# Substitutions in a minibinder against a Streptomyces DUF192 domain-containing protein

The site on this Streptomyces DUF192 domain-containing protein is built largely from loops, in which nonpolar side chains lie among arginines and exposed backbone groups. A binder must cover the greasy surface while supplying partners for the polar groups it buries.

Target sequence: MGWRDGTGTLRVGDGEAGGPGAFPVEVPVEIAASYRTRARGLLGRDGIDGAMLLTPCGSVHTFRMRFAIDVAYLDRRLRVIAVVPGMRPGRLGLPRPRARHVLEAEAGALERWGVRPGVRLVVDAPVTG

Starting minibinder: MVLKLSDFENGKIEIGKGTKVTKEFIKELFKEYPDEKNEALKEAPEEVKKQYPEIKDPKQLIELIKIYAIISVYAKEKGYSGAIIRLDFLN

The two are predicted to dock like this:
Amino acid sequence: MGWRDGTGTLRVGDGEAGGPGAFPVEVPVEIAASYRTRARGLLGRDGIDGAMLLTPCGSVHTFRMRFAIDVAYLDRRLRVIAVVPGMRPGRLGLPRPRARHVLEAEAGALERWGVRPGVRLVVDAPVTG
Amino acid sequence: MVLKLSDFENGKIEIGKGTKVTKEFIKELFKEYPDEKNEALKEAPEEVKKQYPEIKDPKQLIELIKIYAIISVYAKEKGYSGAIIRLDFLN
């Protein structure tokens, strides 16, 4: 998947099956694809509306951040591998070797949206090419 | 697949922009940044248990604590600016 920096819609699946299913949750997503945008992440902010997708990305840290976040690790097919809820500023998310993308949101948001291991996500955003 | 300390000690992982991680690299990193090492080691048990709740083996938990400290000190003091961390597995 070849996204570019921009904005889009994140859709959250309602089940664990590998087939097509309903995606009842839709939220705004910011795409951080360029090196500079990924390196900045959420630095300098006091929060985020919706989520940020960092891609490619194997993990994140919260050094110099001003608020806690939820972190989801996603495989190549946008399936959730793991979720770290409520990561406080000044912490490291341990990398996951299978991760290809990381999703960040305000603390508590991923639980509200049903983002948990095994869930499939869809990102509708501008792509390169 | 899970992180293993032996991969970090035996040069099977590159961190940042092509820095090979070895026992000597780890020793020099912690010698250069001892306060940062101690801070990371104080944080690490809670973070490892939170991030890897399925791991119960005390030996494996100790390894993950060391890995947390290595990556945290590197990311804070010598790594990329910003929020991303890159690890490249060489095998």
């Amino acid at each position: 998947m070849g996204w570019r920096d921009g904005t889009g819609t994140l859709r959250v699946g309602d089940g664990e099956a590998g087939g097509p299913g309903a995606f009842p949750v839709e939220v705004p997503v910011e795409i951080a694809a360029s090196y500079r945008t990924r390196a900045r992440g959420l630095l300098g902010r006091d929060g985020i509306d919706g989520a940020m997708l960092l891609t490619p990305c194997g993990s994140v840290h919260t050094f110099r951040m001003r608020f806690a976040i939820d972190v989801a690790y996603l495989d190549r097919r946008l399936r959730v591998i793991a979720v770290v809820p409520g990561m406080r500023p000044g912490r490291l998310g341990l990398p996951r070797p299978r991760a290809r993308h990381v999703l960040e949101a305000e603390a508590g948001a991923l639980e509200r949206w049903g983002v948990r291991p095994g869930v499939r996500l869809v990102v509708d955003a501008p792509v390169t090419g | 697949m899970v992180l293993k300390l032996s991969d970090f000690e035996n040069g099977k992982i590159e961190i940042g922009k092509g820095t090979k991680v070895t026992k000597e690299f780890i020793k020099e990193l912690f010698k250069e940044y001892p306060d940062e090492k101690n801070e990371a080691l104080k944080e690490a048990p809670e973070e490892v248990k939170k991030q890897y709740p399925e791991i119960k083996d005390p030996k494996q938990l100790i390894e993950l604590i060391k890995i947390y400290a290595i990556i945290s000190v590197y990311a804070k003091e010598k790594g990329y600016s910003g929020a991303i961390i890159r690890l490249d597995f060489l095998n």

All structures and outcomes here are computed predictions, not measurements, and real binding may differ. Each mutant is compared with the parent, the best design up to that point. Target residues are labelled as such; all others belong to the binder.

(1) The mutant M1Y/E46D/A83W scores below the parent. In the parent, M1 rests on target P97, E46 in helix 3 has no stable contact, and the loop residue A83 forms a backbone hydrogen bond with target A39. The mutant cannot be placed reliably on the target. Tryptophan may be too bulky for a loop that approaches so closely, but its effect is not isolated.

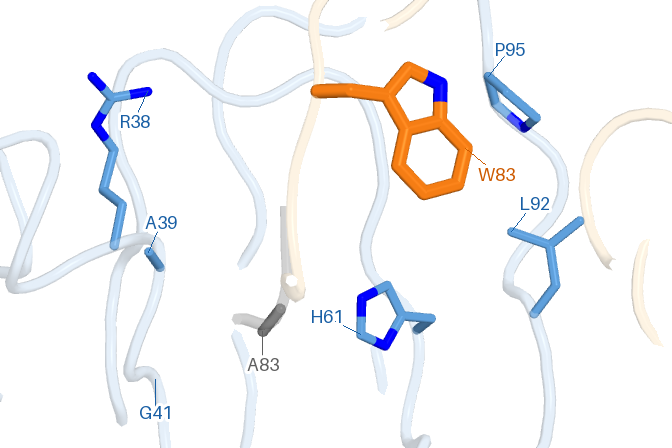
A83W overlaid on the parent's pose near target R38, A39 and H61, with the old side chain gray, the new one orange and target residues blue. In every panel, a dashed line is a polar contact in that particular model; only those that persist from model to model count as bonds in the text.

(2) I71R/S72T/I84R is predicted to impair binding severely. In helix 4 of the parent, I71 covers target L92 and P95, while S72 grazes target F63 and L92. I84 in strand 3 lies against target Y35, R38 and C57. No dependable pose emerges, plausibly because two nonpolar contacts now carry charges that are costly to bury.

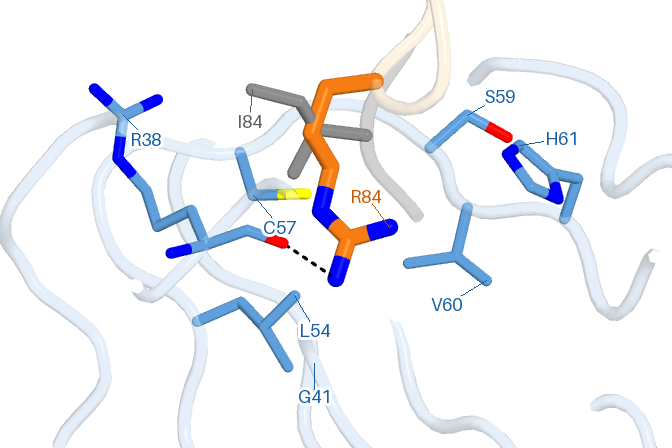
I84R beside target R38, C57 and S59.

(3) Q51S/A83S/L87Y scores far below the parent. Q51 in helix 3 normally touches target V84 and G93 and hydrogen-bonds to the backbone of target L92 and L94, while L87 in strand 3 meets target P95. Serine is probably too short to replace the glutamine, although the mutant's placement is uncertain and the other substitutions may contribute.

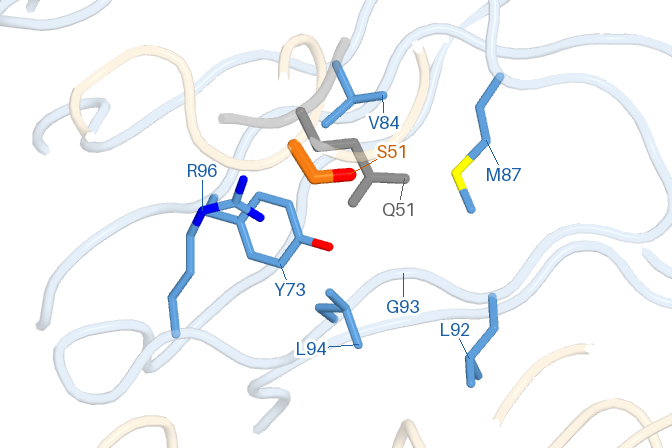
Q51S among target V84, L92, G93 and L94.

(4) Combining E47W, G82Y and A83L is expected to hurt greatly. Tryptophan cannot form the salt bridge that E47 in helix 3 makes with target R91. In the parent's loop, G82 and A83 both bond through their backbones to target A39, and G82 also to target H61. Larger side chains might distort this arrangement, but no trustworthy pose is available to show it.

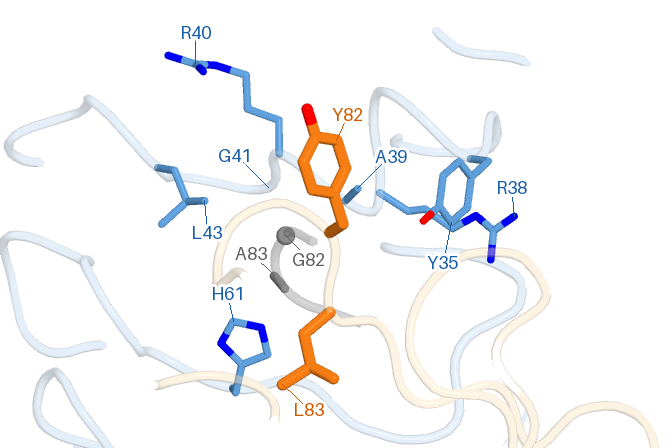
G82Y and A83L near target A39, L43 and H61.

(5) E43D/Y52F/A83S also scores far below the parent. E43 in helix 3 forms a second salt bridge with target R91, and the loop residue Y52 lies against target L94 and R96. Aspartate shortens the acid's reach, phenylalanine removes a hydroxyl and serine adds one. These modest changes leave the pose unresolved, and the cause is unclear.

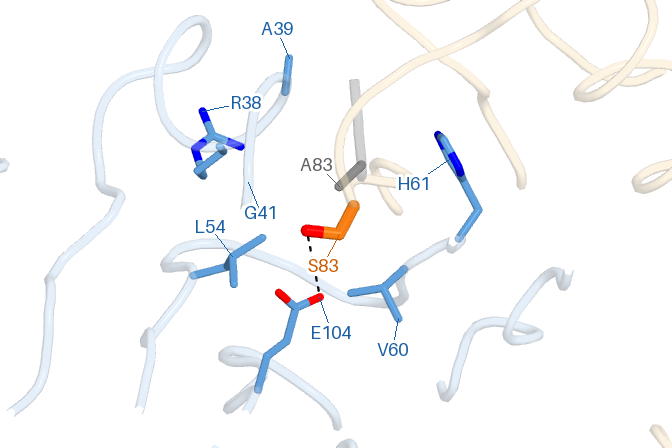
A83S near target A39, V60 and H61.

(6) E77K is predicted to improve binding, and this mutant becomes the parent. Neither side chain at this helix 4 position holds a steady contact with the target, and the backbone bond between G82 and target A39 disappears. The contacts do not explain the gain.

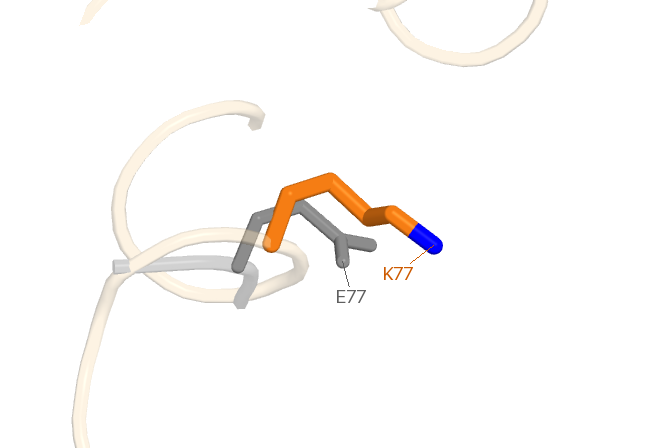
E77K, with no target residue close enough to draw.

(7) Q51S/K56P/A83S is expected to weaken binding sharply. S51 keeps its backbone bond to target R96 and touches target L94, but lacks glutamine's hydrogen bonds to target L92 and L94. Loop position 56 remains out of steady contact, and S83 preserves the parent's backbone bonds to target A39 and H61. Elsewhere, L3 and F89 release target P97, and K50 loses its bond to target P85. Shortening residue 51 is the likeliest cause, though it is not tested alone.

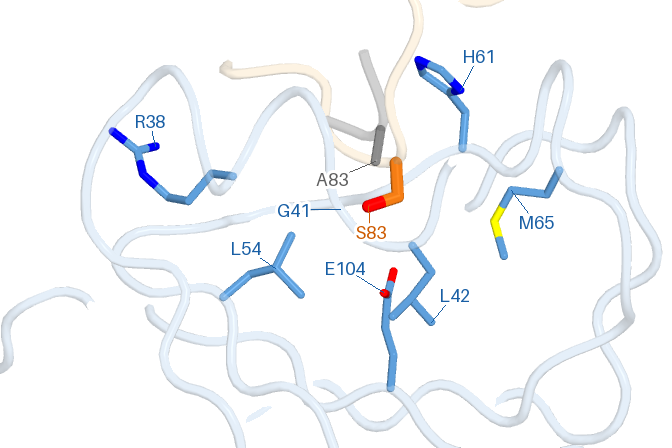
A83S near target R38, G41 and H61.

(8) K50D/I84D/I85A scores below the parent. Helix 3 loses the bonds from K50 to the backbone of target P85 and G86. In strand 3, D84 only brushes target Y35, and A85 gives up both the backbone pairing with target S59 and the packing against target V60, H61 and L92. The binder shifts, also breaking the bond from Y68 to target L92. The penalty cannot be assigned to one substitution.

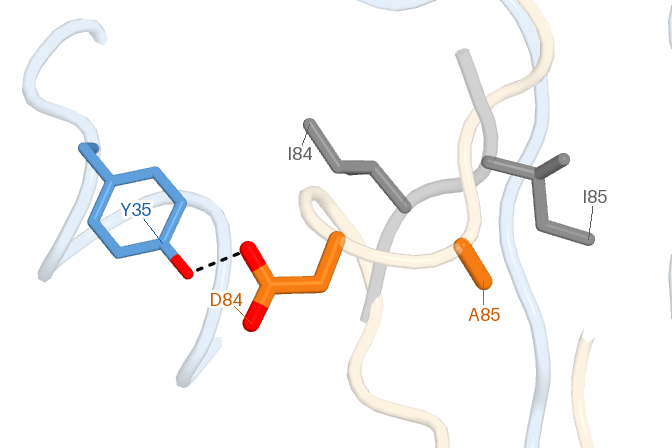
I84D and I85A with target Y35, the parent overlaid on the new pose.

(9) Y68I alone is predicted to impair binding severely. This helix 4 tyrosine lays its ring against target L92 and L94 and hydrogen-bonds to the backbone of target L92. With isoleucine, no reliable complex is obtained. Hydrophobicity alone seems insufficient here: the hydroxyl, the ring's reach or both appear to matter.

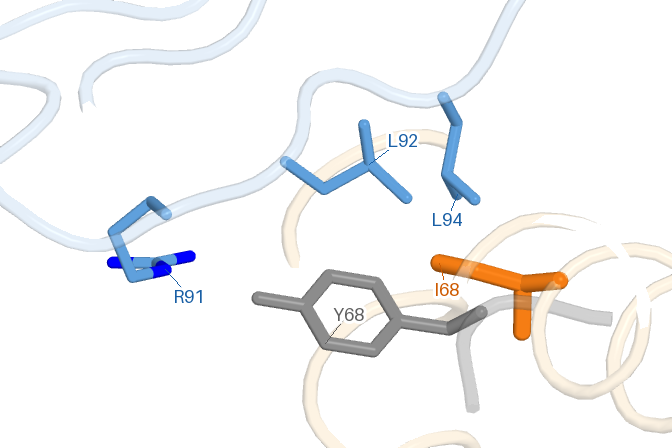
Y68I beside target R91, L92 and L94.

(10) Q51M falls far below the parent in predicted binding. Methionine is similar in length to glutamine but lacks the amide that bonds to the backbone of target L92 and L94, and the mutant has no well-defined pose. Together with the Q51S mutants, this suggests that the position needs both reach and hydrogen bonding.

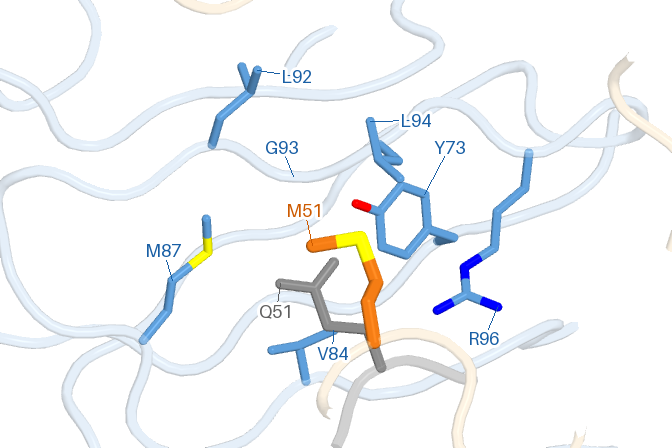
Q51M among target V84, L92, L94 and R96.

(11) I85R scores about level with the parent and is not kept. Arginine makes no lasting contact where isoleucine paired with target S59 and touched target V60, H61 and L92. The binder moves, and the loop at 82 and 83 loses its bonds to target A39 and H61. The contacts do not explain why these losses carry no clear penalty.

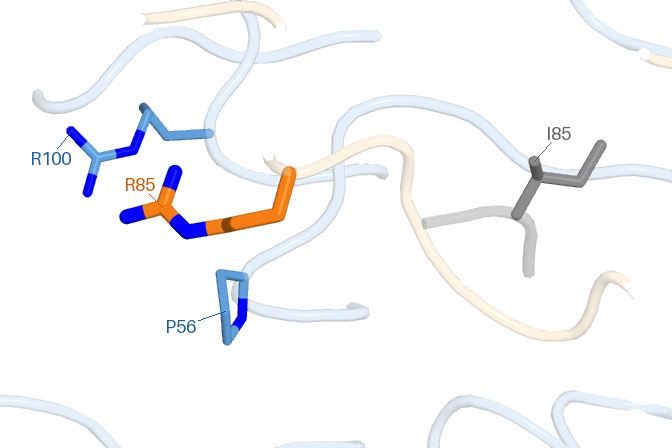
I85R with target P56 and R100, the parent overlaid on the new pose.

(12) K17I leaves predicted binding essentially unchanged, so the parent stands. The loop lysine only skims target Y35, and isoleucine has no persistent contact, consistent with a position at the rim of the site.

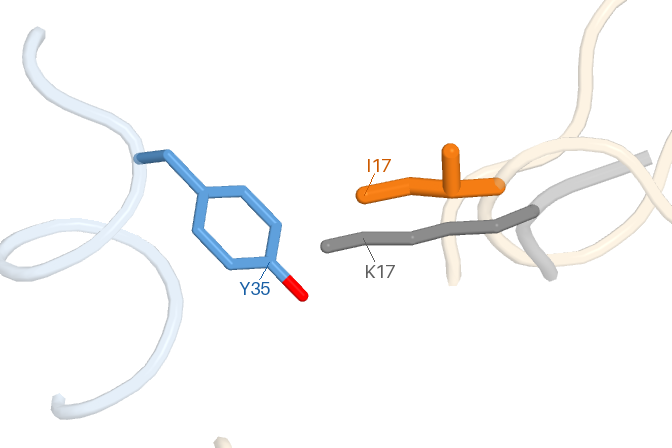
K17I near target Y35.

(13) S72I is expected to hurt. Serine in helix 4 sits against target L92, and isoleucine keeps that contact while adding target F63. The extra nonpolar contact therefore brings no net benefit, perhaps because a branched side chain crowds the helix against the target.

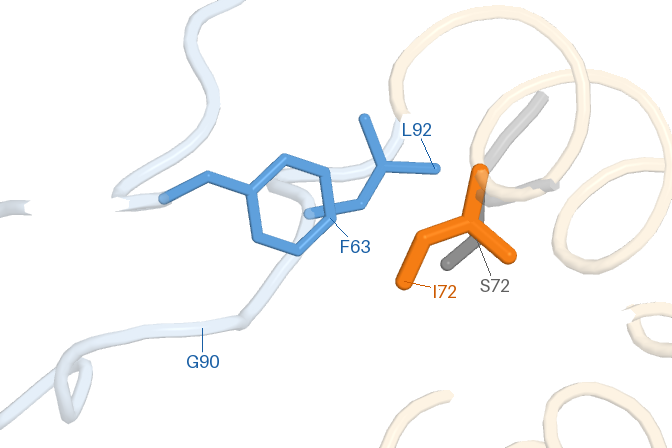
S72I beside target F63, G90 and L92.

(14) K17Y/S81E/F89L is predicted to impair binding. Y17 now rests on target Y35, and Y80 gains contact with target H61. However, loop position 81 loses its light touch on target A39, and L89 in strand 3 no longer reaches target P97. Losing the aromatic ring against proline may outweigh the gains, though the new charge at 81 could also matter.

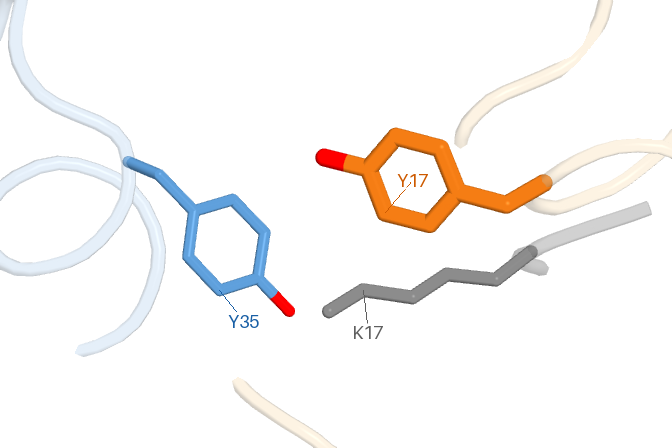
K17Y beside target Y35.

(15) L3Y/K17V/Q51I scores far below the parent. It enlarges L3, a loop residue lying on target P95 and P97, alters the peripheral position 17 and removes the Q51 amide. The mutant cannot be positioned with confidence. Given Q51M, loss of the amide could be enough to account for this.

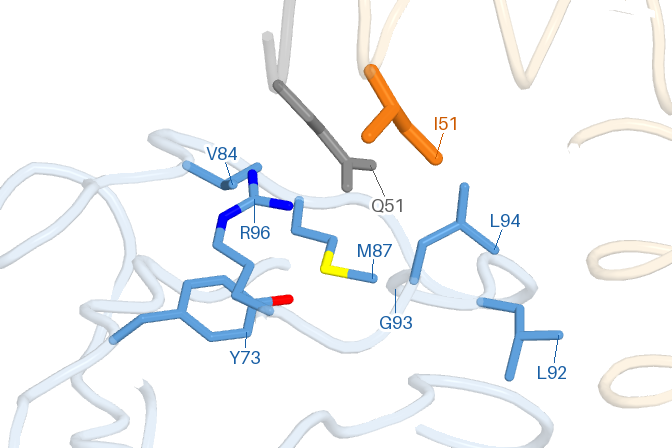
Q51I among target V84, L92, G93 and L94.

(16) K76L is expected to help and joins E77K in the parent. Both lysine and leucine at this helix 4 position lie against target F63. Leucine presumably suits the aromatic ring better, offering a nonpolar surface without a charged tip that needs water.

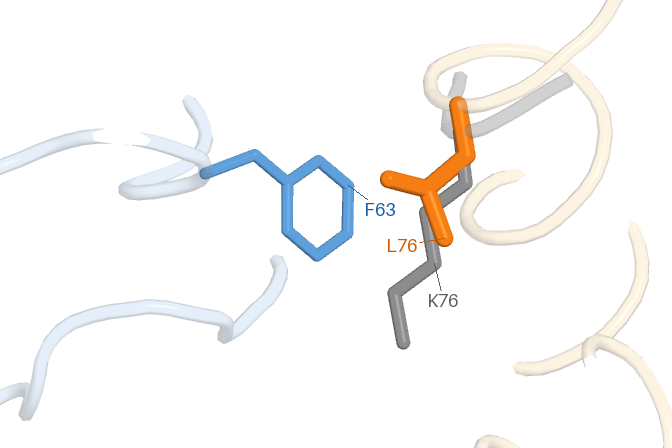
K76L beside target F63.

(17) E43K/A83T/L87I scores above the parent and is carried forward. K43 trades the salt bridge with target R91 for a hydrogen bond to the backbone of target G90, while still touching the arginine despite their like charges. T83 keeps the backbone bonds to target A39 and H61 and adds packing against target L43. I87 stays on target P95. Elsewhere, L3 gains target L94 and I84 gains target A39, whereas I85 leaves target L92. The new contacts may outweigh the repulsion, but no single substitution can be credited.

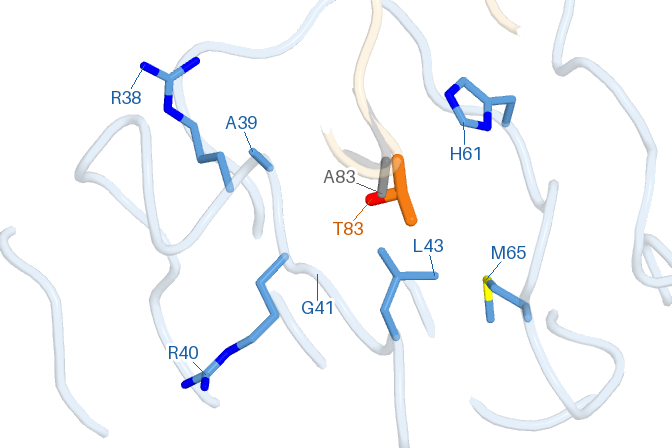
A83T near target A39, L43 and H61.

The best design overall carries E43K, K76L, E77K, A83T and L87I. It scores far above the starting minibinder, and its interface is predicted with confidence.

Final sequence: MVLKLSDFENGKIEIGKGTKVTKEFIKELFKEYPDEKNEALKKAPEEVKKQYPEIKDPKQLIELIKIYAIISVYALKKGYSGTIIRIDFLN

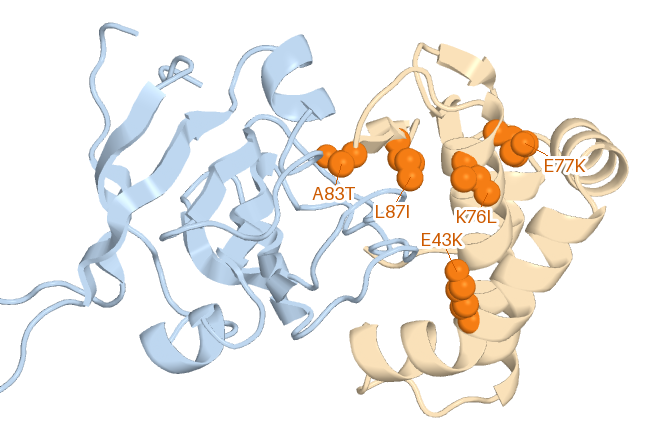
The final complex, with the target pale blue, the binder pale orange and side chains that differ from the start as orange spheres.

Against this target, the predictions favor polar groups that meet exposed backbone, surrounded by nonpolar packing. The clearest preferences are glutamine at 51 and tyrosine at 68, which engage the target loop from L92 to L94. Leucine is preferred to lysine at 76, against target F63, and serine to isoleucine at 72. Lysine is favored over glutamate at 77, for no evident structural reason.

Evidence from combined substitutions is less direct. It supports nonpolar residues at 71 and 84, and at 3, 87 and 89 over target P95 and P97, along with an acid at 47 facing target R91 and lysine at 50 near the target backbone. Glycine at 82 and threonine at 83 suit the loop that bonds to target A39 and H61. The predictions argue against nonpolar replacements at 51 or 68, charges at 71 or 84, and bulky side chains at 72, 82 or 83.